# Editing a minibinder against a DUF1851 protein

The binder covered a largely helical surface of a DUF1851 domain-containing protein from Hyphomicrobiales, where exposed hydrophobic side chains lay among acidic ones, with a proline-rich loop to one side. Every structure and outcome described here was computed, and none was measured.

Target sequence: MKDYQVRLASIVEDFGAPQGADGPIDVERYRGKVPDAMIEFWQQNGTGIILNGYFQFCDPDKYASIMKFVFDGDPDIEAEKTHVLGFGAFGTIFAWNEVYQNVDIDLVGGKVSCQALIDGETYNPNIAVTSSLMLLDGSTFDEYDSNAKKLFKPARSKLGKLGVGQIYGFRPIVALGGNRTLDSLTIYDALPHMAIMAQAHRLELMDNDPFPPQPVRVIGG

Starting binder, 90 residues: KAEIILNMINENDENKEELKKLLKKFKLLKEYGLTFSETKKLAKKFFSKFPFAKKVLFDDDDDDDDDDDDDEYEMISELYDFLSELLELI

Computed backbone of the complex, before any changes:
């Protein structure tokens, strides 16, 4: 048994199979582009919502235009080699890059995290992707109001549960001066709303090793 | 410390099962070396499941607060050592 198969079992035990998939994913489109462990995860479990709505797995091609908006012209990260594996309840993107491995994109706050771009180190892709999956947690995908109170549970109570392809979004978006409040949240279709956020920000690559995290450079061209 | 938290967890069968799942996950992650970022994410996952453990591990100690450059790093390192100790007890 390959090491990643035991890891995949632990992952599904942790959050169960994704629910509400918007159709089967054609995994052959991604073979050789994402790790085999991710291919096997999709074959066994599909896409859809996990963690009570904090996160959802998606077909990467459905969100490929977001990668173009974020990374067009970037000297290191190529948009066409960056695959959206899923996204959080507020539009934080969990992605895989063919060269730099895990990439996290906080569209609300305008921040990108990519450890391999910071320290220059990659490792076995099947281990890297399954480690990231094993570490998925609802708190990672929550958002905070101006008083540092968590917004996911109140948003779900007020607005209802997210469906596949939906997020809670601030109106107006934070990048354009919107307030971080529960009253500002509504449910949006994820693709167009994330596209608006991606185009409104000057996203920054973050070094998260120091405290506080330090910006390194602007993402894109 | 580890024994206190383990005793509190062992008083509840659901907490015992959650601890076993998390320690199995820690063991698997440890095989290839945990980065600081990965350990930080694991800490969030642990304290999400066992919020009472945060109080026991990180009593308000005032002596070292003026070294706030190392606060988060030291806390994450202490959690790593704590989880390693729990693995040895089980």
């Amino acid at each position: 048994m390959k090491d990643y198969q035991v890891r995949l079992a632990s992952i599904v035990e942790d959050f169960g199979a994704p629910q509400g998939a918007d159709g089967p994913i054609d995994v052959e489109r991604y073979r050789g582009k994402v790790p085999d462990a991710m291919i096997e995860f999709w074959q066994q479990n599909g896409t859809g919502i996990i963690l009570n709505g904090y996160f959802q797995f998606c077909d990467p091609d459905k969100y490929a235009s977001i990668m173009k908006f974020v990374f067009d012209g970037d000297p290191d990260i190529e948009a066409e080699k960056t695959h959206v594996l899923g996204f959080g309840a507020f539009g934080t993107i969990f992605a895989w890059n063919e060269v730099y491995q895990n990439v996290d994109i906080d569209l609300v706050g305008g921040k990108v995290s990519c450890q391999a771009l910071i320290d220059g180190e990659t490792y076995n892709p099947n281990i890297a992707v399954t480690s990231s999956l094993m570490l998925l947690d609802g708190s990672t995908f929550d958002e905070y109001d101006s008083n540092a109170k968590k917004l996911f549970k109140p948003a779900r109570s007020k607005l209802g549960k997210l469906g596949v392809g939906q997020i809670y979004g601030f109106r107006p978006i934070v990048a354009l001066g919107g307030n971080r409040t529960l009253d500002s949240l509504t449910i949006y279709d994820a693709l167009p709303h994330m596209a608006i956020m991606a185009q409104a920000h000057r996203l920054e690559l973050m070094d998260n090793d120091p405290f506080p995290p330090q910006p390194v450079r602007v993402i894109g061209g | 410390k580890a024994e206190i938290i383990l005793n509190m967890i062992n008083e509840n069968d659901e907490n015992k099962e959650e601890l076993k799942k998390l320690l199995k996950k820690f063991k698997l992650l440890k095989e290839y070396g945990l980065t600081f970022s990965e350990t930080k994410k694991l800490a969030k996952k642990f304290f999400s499941k066992f919020p009472f453990a945060k109080k026991v591990l990180f009593d308000d100690d005032d002596d070292d607060d003026d070294d706030d450059d190392d606060d988060e790093y030291e806390m994450i390192s202490e959690l790593y050592d704590f989880l390693s100790e729990l693995l040895e007890l089980i």

Helices 2 and 3 of the binder lay across the target's Met134 and Leu135, while helix 5 reached the loop at Phe211. Each mutant was compared with its parent, the best design up to that point.

## K25R/Y32W

The binder's Lys25 hydrogen-bonded to the target's Ser10, paired with Asp14 and lay against Met134. Its Tyr32 hydrogen-bonded to Asp3 and touched Ile127. Computed binding was essentially unchanged, and the parent stayed. Arg25 kept Asp14 and Met134, and Trp32 kept Ile127, so the lost hydrogen bonds were probably worth little.

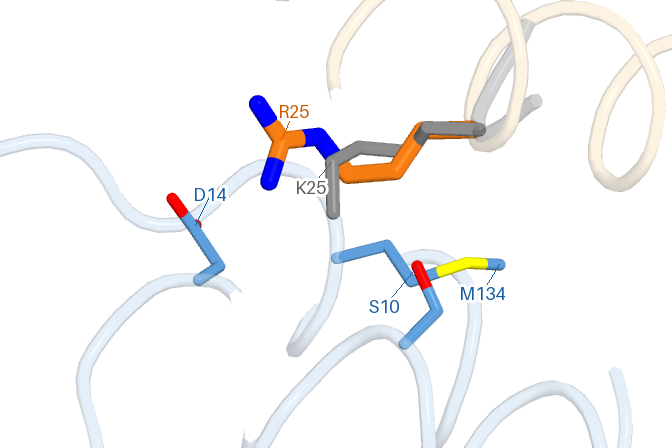
K25R beside Ser10, Asp14 and Met134, with the old side chain gray, the new one orange and target residues blue. Throughout, dashed lines are the polar contacts of just the one model drawn; a bond that most other predictions lack is treated as absent in the text.

## L29Y/K45A

Leu29, in binder helix 2, sat against the target's Ser131, Met134 and Leu135. Lys45, in helix 3, bonded to Asp14 and the Leu136 backbone. Predicted binding was far weaker, and the mutant was dropped. It could not be placed reliably on the target. Tyrosine may have crowded the leucine's site, though alanine also removed the lysine's bonding group.

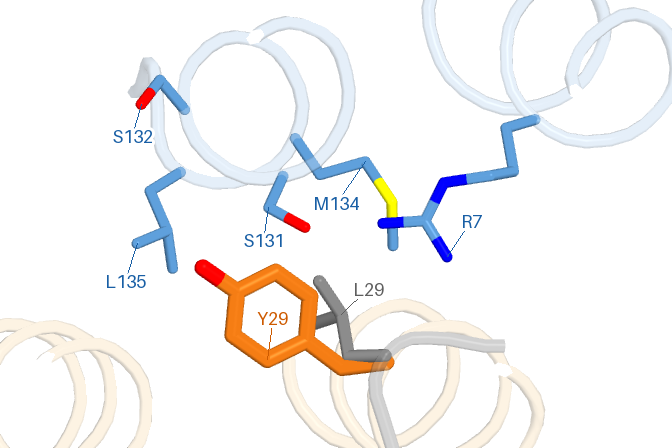
L29Y near target Ser131, Met134 and Leu135.

## L28W/E38S

The binder's Leu28 rested on the target's Val6, Arg7 and Met134, with a backbone hydrogen bond to Arg7. Its Glu38 hydrogen-bonded to Tyr123 and touched Leu135. The mutant badly underperformed in silico and was discarded. No dependable complex emerged, perhaps because tryptophan was too bulky or serine too short.

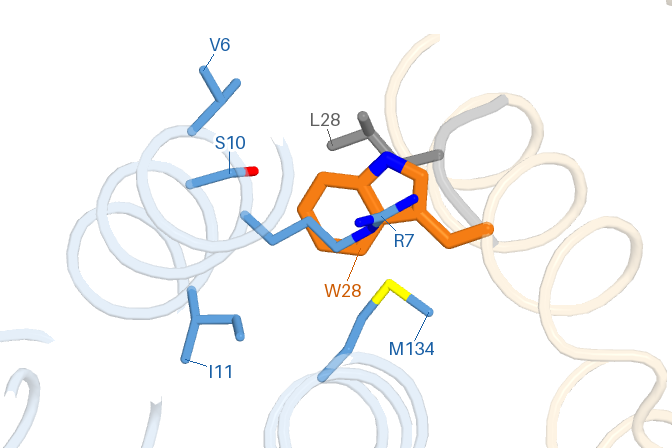
L28W near target Val6, Arg7 and Met134.

## L29R/K49M

Here the binder lost Leu29 from the Met134–Leu135 patch, along with Lys49, which had no lasting partner. Computed binding fell sharply, so the parent stood. The binding mode became uncertain. Arg29 was the likelier cause, since burying a charge against hydrophobic residues is costly.

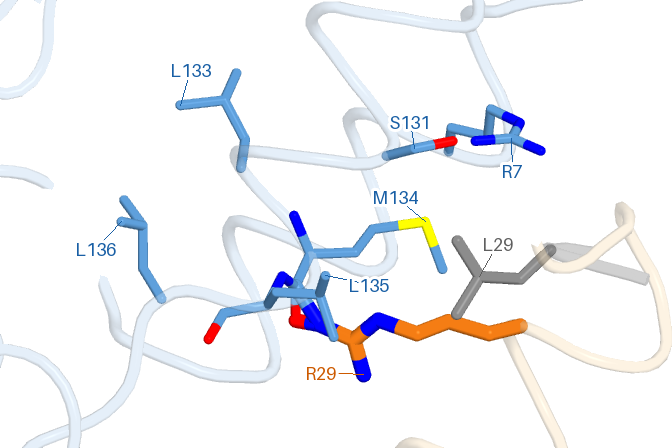
L29R near target Ser131, Met134 and Leu135.

## Y32G

This single edit removed the binder side chain that met the target's Asp3 and Ile127. Predicted binding was stronger, and the mutant became the parent. Gly32 only grazed Arg7 and Ile127, but contacts appeared elsewhere: the binder's Thr35 met Tyr123, and its Lys25 and Lys40 hydrogen-bonded to the backbones of Met134 and Asn208, respectively. Removing the ring may have let the binder settle more closely, which swapping it for tryptophan would not have allowed.

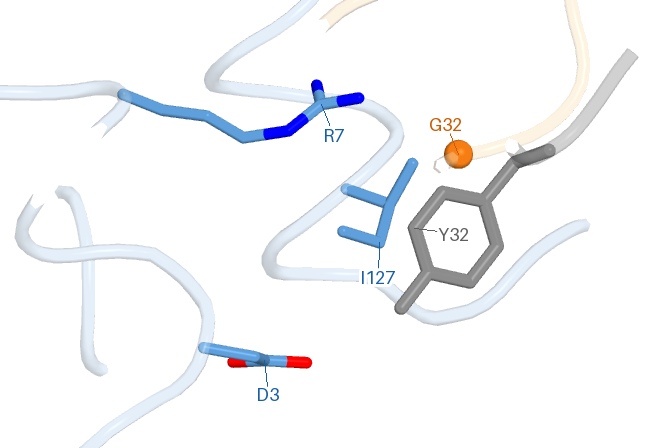
Y32G near target Asp3, Arg7 and Ile127.

## L28Q/E38L

In the new parent, Leu28 lay against the target's Val6 and Met134, and Glu38 against Leu135. Computed binding dropped steeply, and neither edit was kept. The mutant had no trustworthy placement. A polar amide probably suited the Val6–Met134 site poorly, although Leu38 could have contributed.

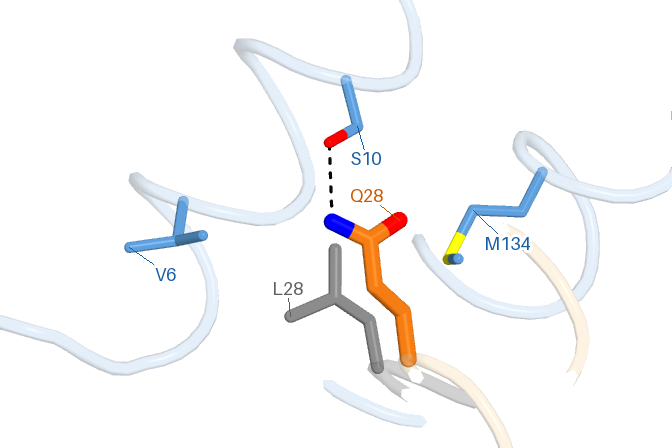
L28Q near target Val6, Ser10 and Met134.

## D66W/D69L

The binder's Asp66 lay in a loop without a regular partner, while Asp69, in helix 5, touched the target's Phe211. The mutant performed about as well as the parent in silico and was not adopted. Trp66 found no stable contact, Leu69 reached Pro210 as well as Phe211, and the binder's Lys45 lost its salt bridge to Asp14. Any benefit from the added hydrophobic contact was apparently small or offset.

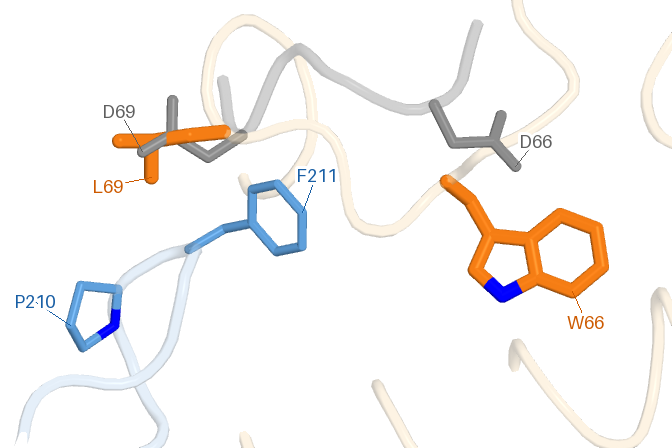
D66W/D69L with target Pro210 and Phe211.

## L28N/D69K

These edits replaced the binder's leucine on Val6 and Met134 and its aspartate on Phe211. Predicted binding was much weaker, leaving the parent in place. The complex could not be modelled with confidence. As with glutamine, lost hydrophobic packing at position 28 was a plausible reason, but the charge reversal at 69 was not tested alone.

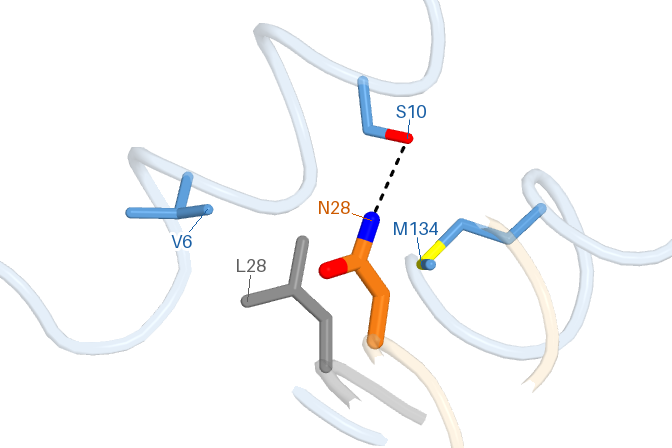
L28N near target Val6, Ser10 and Met134.

## E38D/K40R

In binder helix 3, Glu38 touched the target's Leu135 and Lys40 hydrogen-bonded to the Asn208 backbone. Computed binding went down, and the pair was rejected. Asp38 and Arg40 preserved both contacts, while the binder's Lys45 lost Asp14. That bridge had also vanished in D66W/D69L without a net penalty, so the contacts offered no clear explanation.

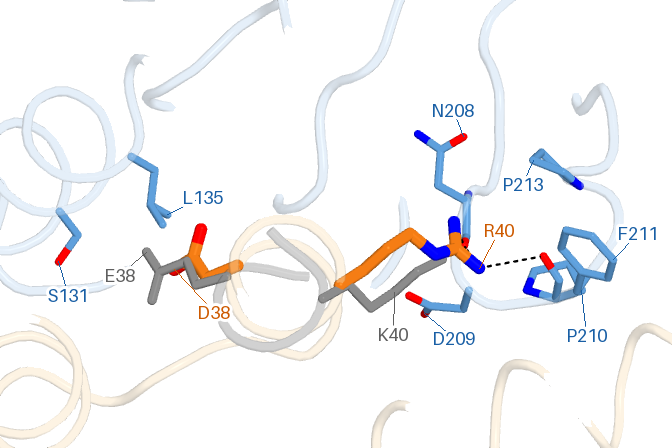
E38D/K40R with target residues including Leu135, Asn208 and Asp209.

## L28Y/D69E

The binder's Leu28, on Val6 and Met134, became aromatic, and Asp69, on Phe211, grew by a methylene. The mutant underperformed by a wide margin in silico and was set aside. Tyr28 kept the leucine's contacts and added Ser10, but Glu69 scarcely reached Phe211. The binder's Lys25 also left Met134, and Lys45 left Asp14. The larger ring may have disturbed the seating of helix 2.

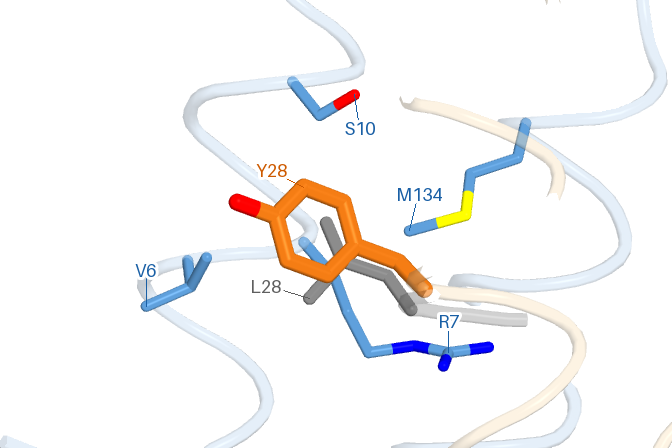
L28Y near target Val6, Arg7, Ser10 and Met134.

## T35M/E72W

Thr35, in a binder loop, touched the target's Tyr123, and Glu72, in helix 5, touched Phe211. Predicted binding was weaker, so the parent remained. Met35 and Trp72 met the same partners and found no others, leaving the decline unexplained.

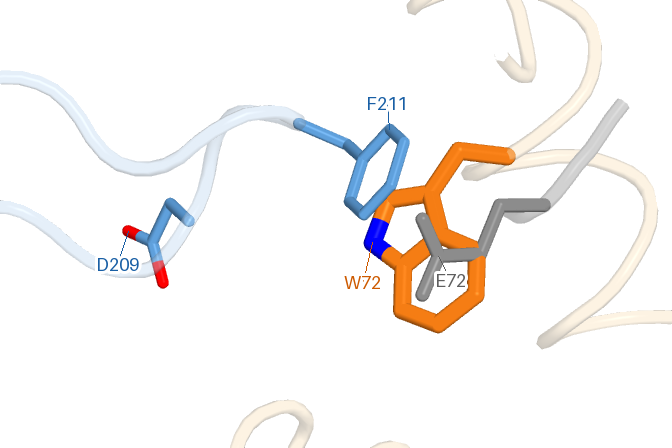
E72W near target Asp209 and Phe211.

## L29Y/K40E

This mutant replaced the binder's Leu29, on Ser131, Met134 and Leu135, and Lys40, on the Asn208 backbone. Computed binding went far down, and the edits were abandoned. Again no reliable arrangement was found. Tyr29 had now accompanied a large loss with different partner edits, suggesting a poor fit. Glutamate also could not donate the lysine's hydrogen bond and might have repelled the target's Asp209.

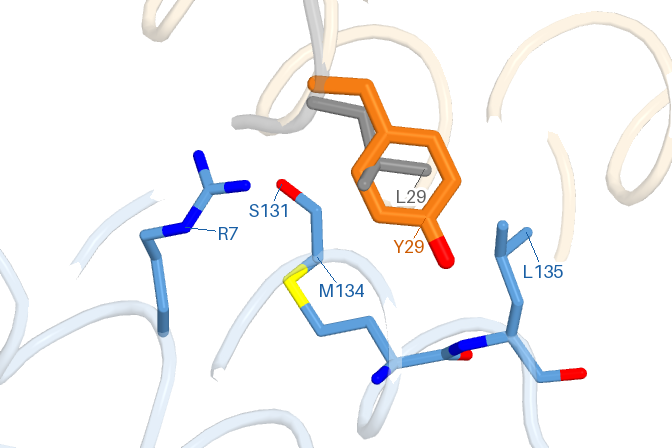
L29Y near target Arg7, Ser131, Met134 and Leu135.

## K40R/E72F

Both binder positions faced the target loop, Lys40 at the Asn208 backbone and Glu72 at Phe211. The mutant outperformed its parent in silico and replaced it. Arg40 kept the hydrogen bond, lay against Asn208 and formed a salt bridge with Asp209, while Phe72 spread across Asp209, Pro210 and Phe211. The binder's Phe36 gained Asp209 and Glu38 regained Tyr123, though Lys45 lost Asp14 and Asp69 left Phe211.

Exchanging an acid for a compact ring plausibly suited this acidic yet partly hydrophobic loop. Neither edit could take sole credit: Arg40 beside Asp38, and the larger Trp72 beside Met35, had both accompanied declines.

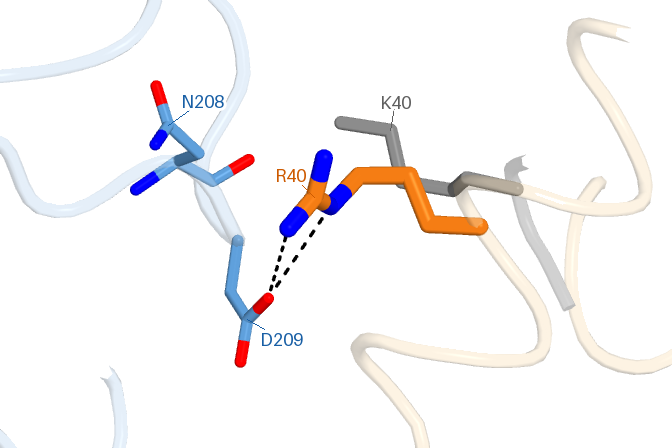
K40R near target Asn208 and Asp209.

## R40I/K41Y

The binder's Arg40 engaged Asn208 and Asp209, while Lys41 paired with the target's Asp104 and touched Leu135. Predicted binding weakened greatly, and the parent was retained. Ile40 had no consistent partner. Tyr41 kept Leu135 and hydrogen-bonded to Asp137, and the binder's Tyr73 reached the Asp209 backbone. However, both salt bridges disappeared, the binder's Leu29 and Leu42 left Leu135, and Glu38 lost Tyr123. Removing the positive charges probably loosened the hydrophobic center too.

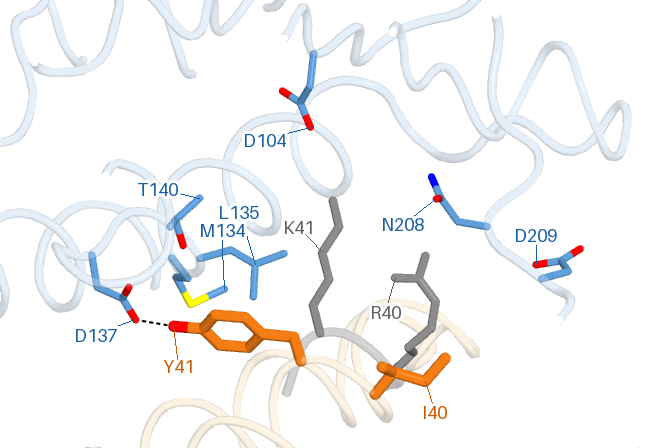
R40I/K41Y with target residues including Asp104, Leu135, Asp137 and Asp209.

## K44Q/K45I

The binder's Lys44 had no persistent contact, and Lys45 now paired with the target's Asp137. Computed binding went up, and both edits were carried forward. Gln44 only brushed Ser139 and Thr140, whereas Ile45 lay against Leu135 and Asp137. The binder's Lys49 took over the Asp137 salt bridge, and Tyr73 hydrogen-bonded to the Asp209 backbone, although Phe72 left Pro210. The likely gain was more hydrophobic cover for Leu135 with the charge pairing preserved, but the edits were not separated.

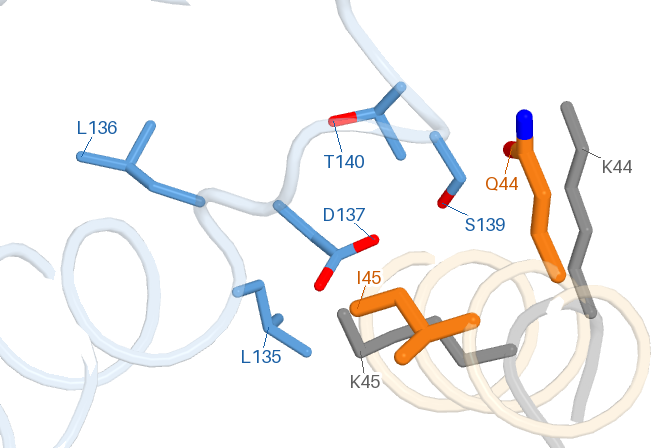
K44Q/K45I near target Leu135, Asp137, Ser139 and Thr140.

## S37L/K54M

Ser37, in binder helix 3, skimmed the target's Gln115, and Lys54, in helix 4, had no steady partner. Predicted binding held about level, so the parent stayed. Leu37 rested on Gln115 and Asn208, while Met54 remained unengaged. The binder's Arg40 gained a hydrogen bond to the Pro210 backbone, but Tyr73 lost its packing against Asp209. These changes may simply have cancelled.

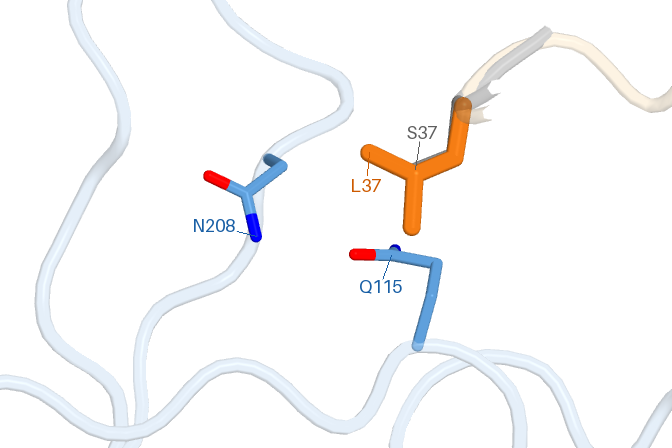
S37L near target Gln115 and Asn208.

## What the predictions favor

The best design was Y32G/K40R/K44Q/K45I/E72F, with a confidently modelled interface and far stronger predicted binding than the start.

Final sequence: KAEIILNMINENDENKEELKKLLKKFKLLKEGGLTFSETRKLAQIFFSKFPFAKKVLFDDDDDDDDDDDDDFYEMISELYDFLSELLELI

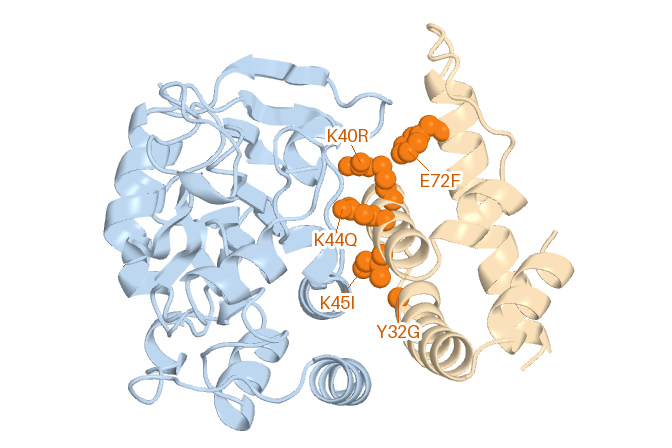
The final complex, with the target pale blue, the binder pale orange and side chains that differ from the start as orange spheres.

The predictions favor aliphatic cover for the target's Val6, Met134 and Leu135, supplied by the binder's Leu28, Leu29, Leu42 and Ile45. Around that center they favor positive charges, with binder lysines 24, 25, 41 and 49 meeting Glu13, Asp14, Asp104 and Asp137, respectively. On the target loop, the favored design offered a basic hydrogen-bond donor at binder position 40 for the Asn208 backbone, Phe36 and Tyr73 for Asp209, and Phe72 for Phe211. Glycine was preferred to a ring at binder position 32, and Glu38 remained the hydrogen-bond partner for the target's Tyr123.

The predictions argue against aromatic or polar replacements for the binder's Leu28 and Leu29, and against removing the positive charges at 40 and 41, although all those edits were tested in pairs. Extra hydrophobic bulk at binder positions 37, 54, 66 and 69 brought no computed benefit.